# Replacements in a minibinder against a Lachnospiraceae EndoU domain

The target was a bacterial EndoU nuclease domain-containing protein from Lachnospiraceae.

Target sequence: MQAQDFSPEGAGMSSGDLNWDKVVSKKGETRIDHVNRHSTPNPQRTTHGVFNGNPQDIINQAWKNKGNVVPIDDGMGGKIYNIPYKNAGYESGSINAGAKMDYITIIVVDGTNDVIAAFPSFGDYVK

Starting binder: MVEEIVEELYEQLRRKVPGVSSFEEFFDLLDEAEDIFAARKKGLSPEELPEFERLFLEVLYRIKRIFREIRRRRQ

Backbone model:
């Protein structure tokens, strides 16, 4: 007799995968479009991390491997995850240009996995 | 003076905060602020830049405090 073909709802519940499709800006920019800004340098800004690879792939990998990272409650409706990720990217902004970045910062809507932004960082991003 | 320039930019941003209805929209406002300040840096001398950047960080802090207060009142 074949084994049962059902699983209890909620068994093995975890944070799940990031949602890239829920948040769209007033100007219609997707979250993928937003994070892809970090594919190119922007020396006009004070800080601007640039990914060493495909942004969405790296962000999703960092999310899956975040382990016990405790998010920061930003008090504004978001949660900030500073996730270790060796050689995630580099600083292209005016301060510390060229410096190696070994973290991925991911910001989601509080209580969800809906992506607001994600970028390479030094791991000290705060609200 | 740098302080006057930054205060004018702060007032420009502050007026937009009440129209923000979500965290995503507020994050977009912060992103806009970065671009506004980056553009304004082009008109500054090297001697002015350190104070301008310090004051910019204070503007971001002030704008975030305003948004947190508005969120609290709406609850």

All structures and binding effects described here came from a prediction model, not from laboratory measurement.

## E to K at position 25, F to Y at position 26, K to M at position 41

Predicted affinity fell relative to the starting design. In the binder's second helix, K25 gave up glutamate's salt bridge with target K26, and M41 lost lysine's hydrogen bond to target T46. Binder Y26 still packed against target M76, so the polar losses seemed the likelier cause.

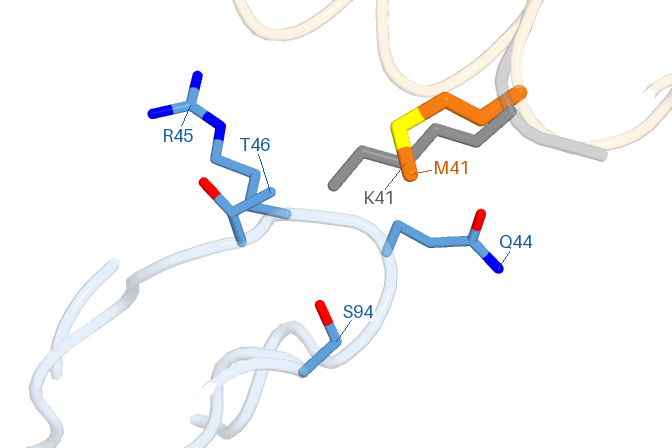
Binder K to M at position 41 near target Q44, R45 and T46, with the old side chain gray, the new orange and target residues blue. Here and below, any dashes link polar atoms that lie close in one sampled model; the discussion ignores those that don't recur across predictions.

## A to E at position 38, K to R at position 64, R to W at position 68

This variant was computed to be strongly unfavorable, with no reliable binding pose. Binder A38 had touched target Q44, while K64 and R68, in the third helix, had hydrogen-bonded to the target backbone at K127 and D74, respectively. Bulky tryptophan may have fitted poorly, but no replacement could be singled out.

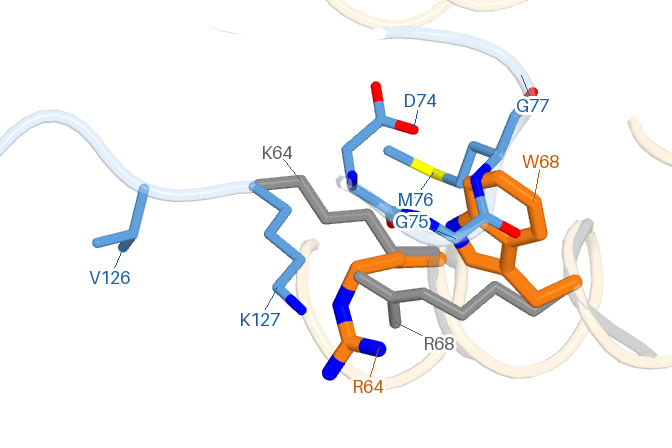
Binder K to R at position 64 and R to W at position 68, overlaid on the earlier pose near target D74, M76 and K127.

## F to Q at position 23, E to S at position 24, E to D at position 25

Predicted affinity dropped. Early in the second helix, binder Q23 hydrogen-bonded to target D74 but lacked phenylalanine's contact with target I107. Binder S24 only grazed target V23 and I116, and D25 traded the salt bridge with target K26 for a backbone hydrogen bond. Reduced nonpolar packing was a plausible cost.

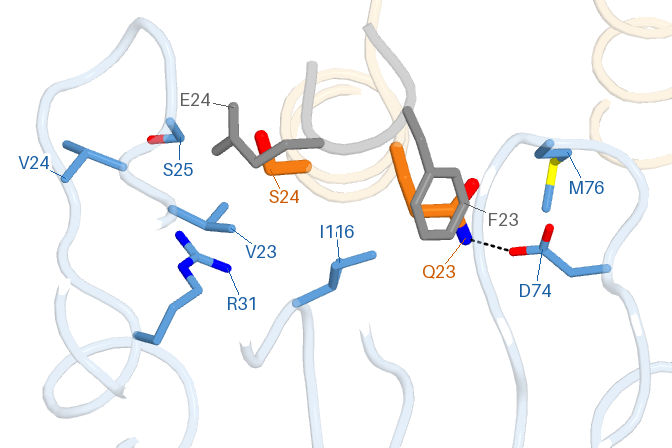
Binder F to Q at position 23 and E to S at position 24 near target V23, D74 and I116.

## E to Q at position 25, E to L at position 53, R to K at position 68

The combination was computed to be unfavorable. Binder L53, in the third helix, gained packing against target I95, and K68 kept the backbone bond to target D74. Neutral Q25, however, lost the salt bridge with target K26, again suggesting a use for negative charge there.

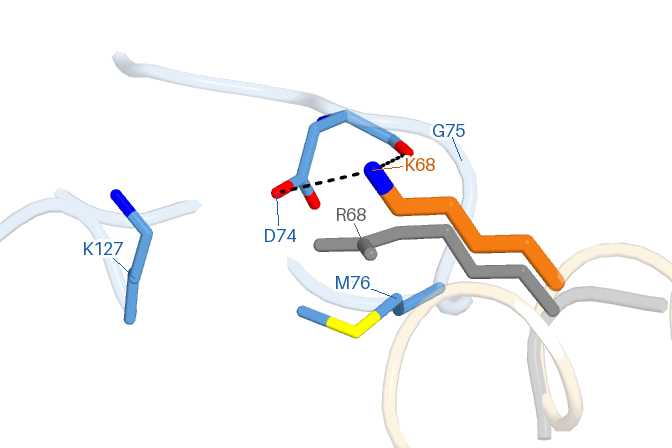
Binder R to K at position 68 near target D74, G75 and M76.

## E to L at position 24, E to D at position 25, K to R at position 64

Predicted affinity declined. Binder D25 preserved the salt bridge with target K26, while L24 touched target V23 and S25 but left I116. Binder R64 lost lysine's contacts with target K127, and the bridge from binder D28 to target R31 disappeared. Any of these losses could have contributed.

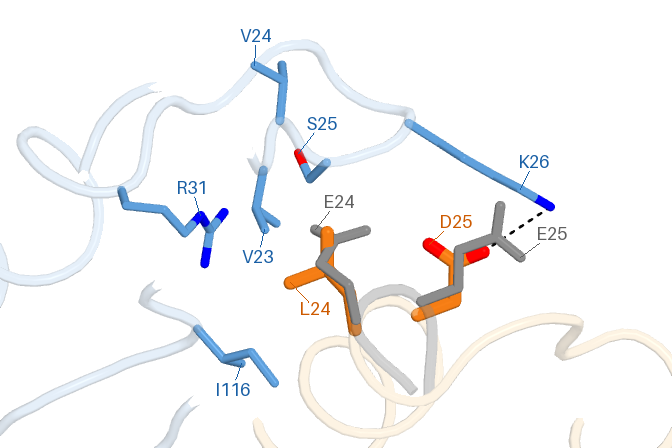
Binder E to L at position 24 and E to D at position 25 near target V23, S25 and K26.

## E to D at position 25, D to Y at position 35, F to M at position 67

Predicted affinity fell sharply, and the binder could not be placed with confidence. Tyrosine removed the charge that had paired binder D35 with target R45, and flexible methionine replaced a ring resting on target M76. Their separate effects were unresolved.

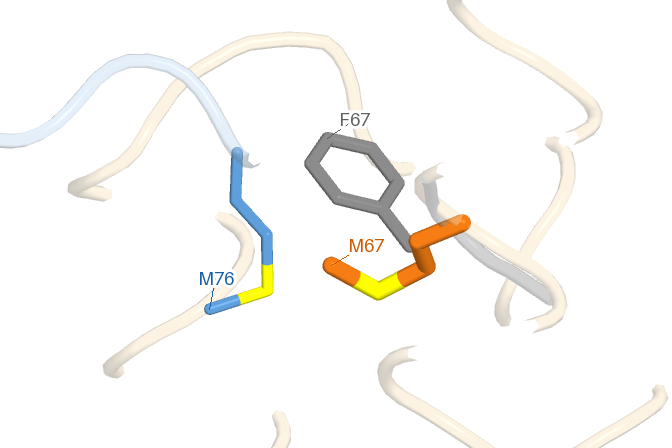
Binder F to M at position 67, overlaid on the earlier pose beside target M76.

## F to M at position 23, E to Q at position 34, F to H at position 67

The variant was computed to be unfavorable. Binder Q34 added hydrogen bonds to target T46 and T47, and H67 stayed against target M76. However, binder M23 lacked phenylalanine's contacts with target M76 and I107, and binder D28 lost its bridge to target R31. The losses apparently outweighed the gains.

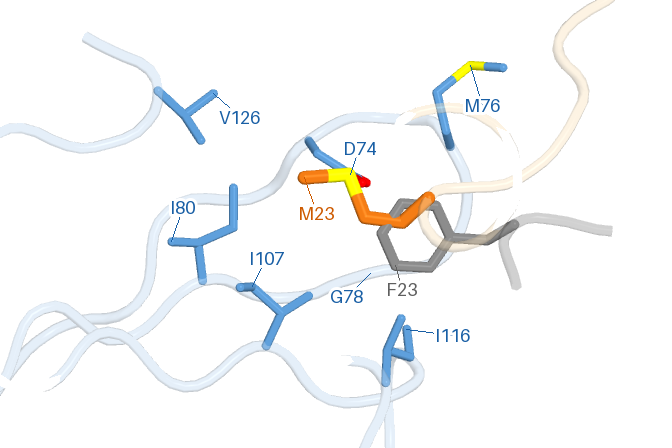
Binder F to M at position 23 near target D74, M76, I107 and I116.

## F to E at position 27, D to F at position 28, E to K at position 58

These replacements were computed to be highly unfavorable and left the pose uncertain. Binder F27 had covered target I107, I116 and A117, a nonpolar patch where a charge was probably costly. Binder F28 could not retain aspartate's bridge to target R31, while binder E58 had made no stable contact.

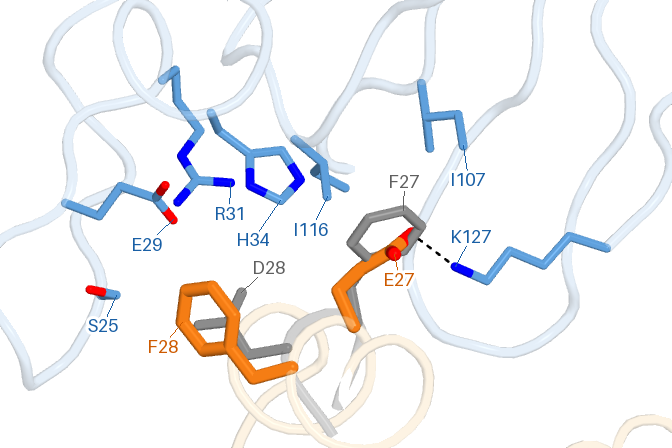
Binder F to E at position 27 and D to F at position 28 near target R31, I107 and I116.

## G to A at position 19, F to T at position 23, D to P at position 31

Predicted affinity fell. Binder A19, in the first helix, made no lasting contact, and T23 gained hydrogen bonds around target D74 and M76 but lost target I107. Binder P31 gave up aspartate's salt bridges to target R37 and R45, and may also have distorted the second helix.

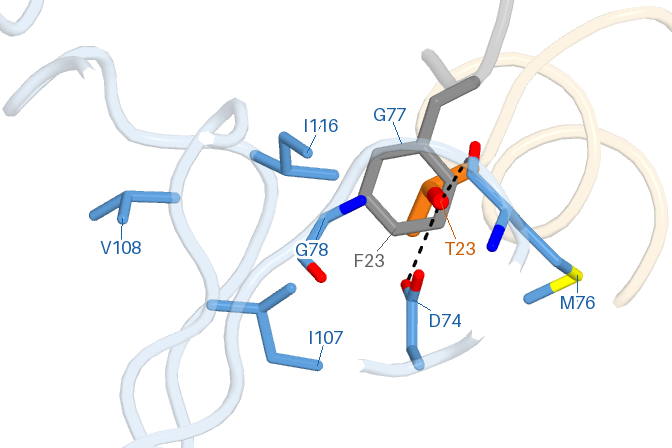
Binder F to T at position 23 near target D74, M76 and I107.

## F to A at position 27, D to A at position 35, E to G at position 53

Predicted affinity dropped steeply, with no dependable pose. The alanines removed the binder's ring over target I107, I116 and A117 and a charge facing target R45, both plausible anchors. Binder E53 had made only marginal contact, although glycine could have loosened its helix.

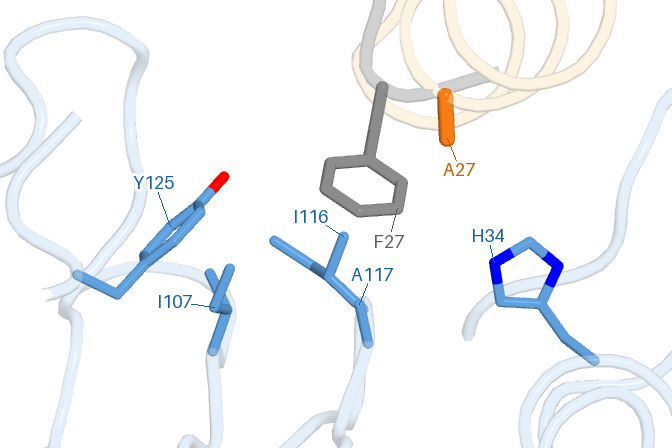
Binder F to A at position 27 near target I107, I116 and A117.

## E to Q at position 34, F to Y at position 37, A to I at position 38

Predicted affinity rose, and this variant replaced the starting design as the running best. Binder Q34 still touched target R45 and now hydrogen-bonded to target T46. Binder Y37 reached that threonine, which phenylalanine had not, and I38 took over alanine's contact with target Q44. With binder F56 and L57 also meeting target T46, a closer fit around this loop probably explained the joint gain.

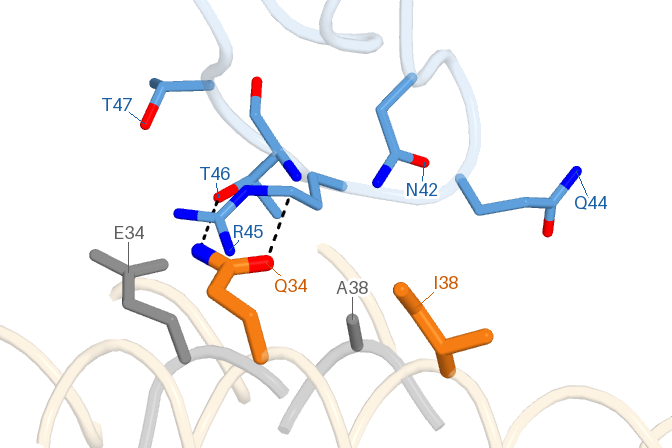
Binder E to Q at position 34 and A to I at position 38 near target Q44, R45 and T46.

## E to L at position 24

This single replacement was computed to be favorable and joined the running best. Binder L24 packed against target V23 and I116, as glutamate had, so the gain probably came from a better match to these nonpolar neighbors. Its earlier, unfavorable appearance had involved other replacements and a different background.

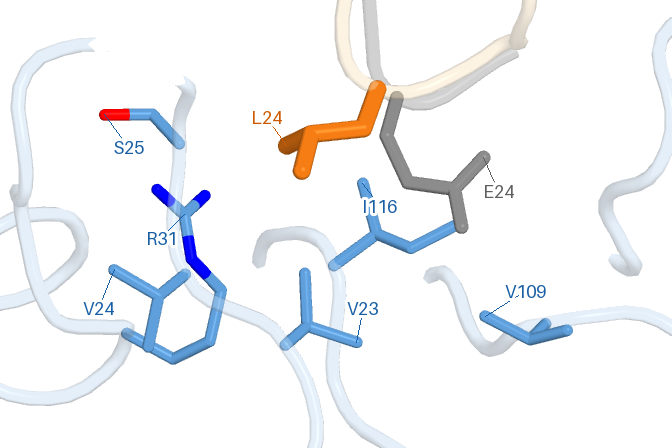
Binder E to L at position 24 near target V23 and I116.

## L to V at position 24, E to Y at position 25, D to Y at position 31

Predicted affinity fell far below the running best. Binder V24 kept leucine's partners, but Y25 lost the salt bridge to target K26, and Y31 those to target R37 and R45. New tyrosine packing and a hydrogen bond to target H38 apparently could not compensate for the missing charges.

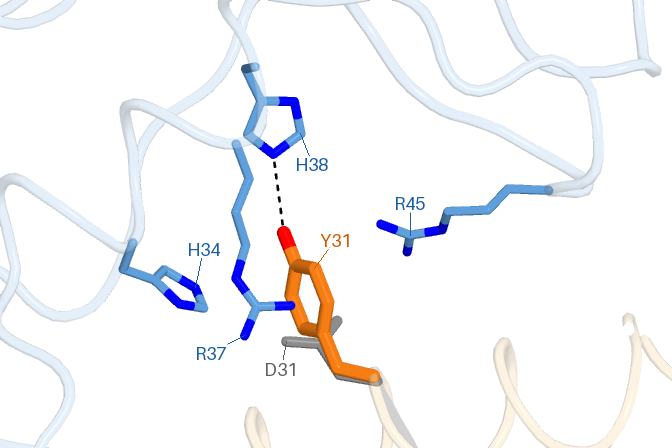
Binder D to Y at position 31 near target H34, R37, H38 and R45.

## L to V at position 24, I to F at position 38, R to F at position 68

The variant was computed to be strongly unfavorable and had no trustworthy pose. Valine shortened the binder side chain facing target V23 and I116, and F38 may have crowded target Q44 and R45. Binder R68 had no persistent contact to lose in this background.

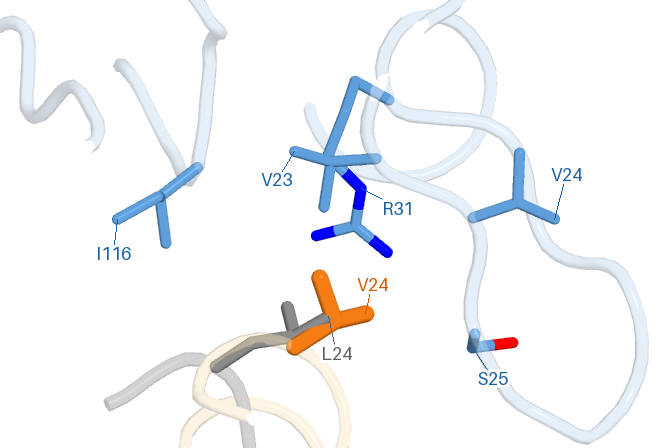
Binder L to V at position 24 near target V23 and I116.

## F to M at position 23, E to D at position 25, F to H at position 67

Predicted affinity rose, and all three replacements entered the running best. Binder F23 had by now touched only target I107, whereas M23 also reached target D74, M76, Y125 and K127. Binder D25 kept the bridge to target K26, and H67 remained on target M76 while adding a hydrogen bond to target K127. Each replacement had appeared in an unfavorable variant, suggesting that the benefit depended on the surrounding residues.

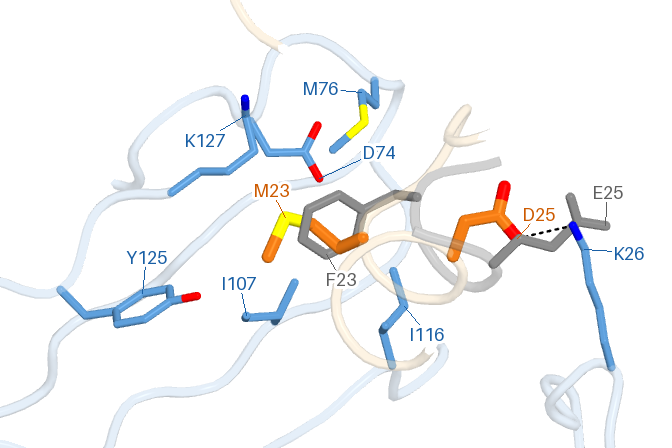
Binder F to M at position 23 and E to D at position 25 near target K26, M76, I107 and K127.

## I to L at position 38, K to M at position 41, E to I at position 53

Predicted affinity fell markedly. Binder L38 and M41 only brushed target Q44, against which isoleucine had packed and to which lysine had hydrogen-bonded. Binder I53 lost glutamate's hydrogen bond to target S94 and its packing on target I95. The loss of these polar links may have loosened this end of the interface.

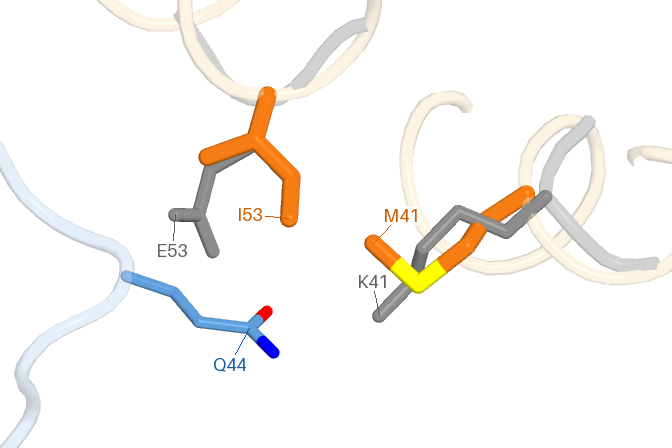
Binder K to M at position 41 and E to I at position 53, with target Q44 and the old binder overlaid on the new pose.

## V to T at position 20, L to V at position 24, L to F at position 60

This combination was computed to be highly unfavorable. Binder position 20, in a loop, and position 60, in the third helix, had little target contact before or after. Binder V24 shifted from target V23 toward R31, and binder M23 lost target I107. These changes did not fully explain so large a decline.

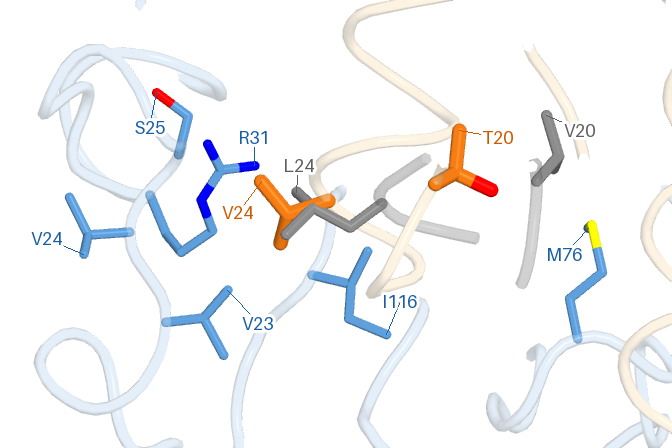
Binder V to T at position 20 and L to V at position 24 near target V23, R31 and M76.

## S to A at position 21, Q to I at position 34, R to E at position 68

Predicted affinity dropped sharply, and no pose was convincing. Binder S21, in a loop, and R68 had only skimmed the target. Isoleucine could not reproduce the side-chain hydrogen bonding of binder Q34 with target T46, a plausible but unisolated cause.

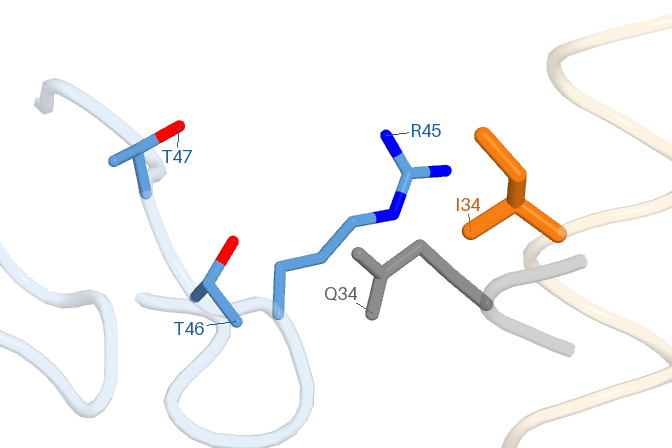
Binder Q to I at position 34 near target R45, T46 and T47.

## The best design and what the predictions favored

The best design carried M23, L24, D25, Q34, Y37, I38 and H67. It had a confidently modelled interface and was computed to be far more favorable than the start.

Final binder: MVEEIVEELYEQLRRKVPGVSSMLDFFDLLDEAQDIYIARKKGLSPEELPEFERLFLEVLYRIKRIHREIRRRRQ

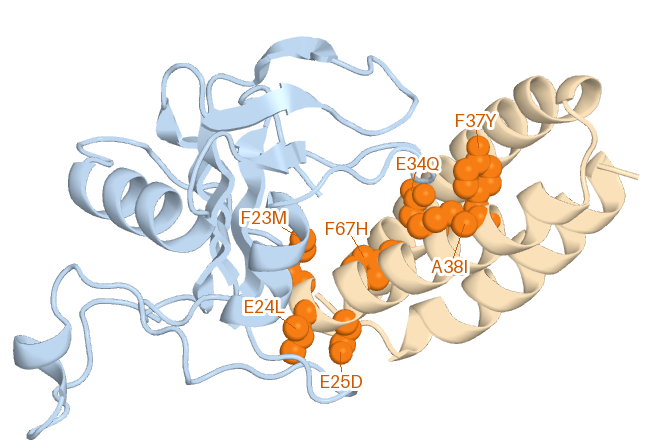
The final complex, with the target pale blue, the binder pale orange and side chains differing from the start as orange spheres.

The predictions favored nonpolar side chains early in the binder's second helix: M23 and F27 over target I107 and Y125, and L24 beside target V23. Only the leucine was tested alone. They also favored acids at binder positions 25 and 31, facing target K26, R37 and R45.

Around target Q44 to T46, the preferred binder combined hydrogen bonding from Q34 and K41 with packing from Y37, I38, F56 and L57. In the third helix, binder E53 bonded to target S94, while H67 and R71 met target M76, the histidine also bonding to target K127.

Subject to the replacements having come in groups, the predictions argued against removing the acids at binder positions 25, 31 or 35, or the ring at 27. They likewise disfavored valine at 24, small or polar residues at 23, and nonpolar residues at 34, 41 or 53.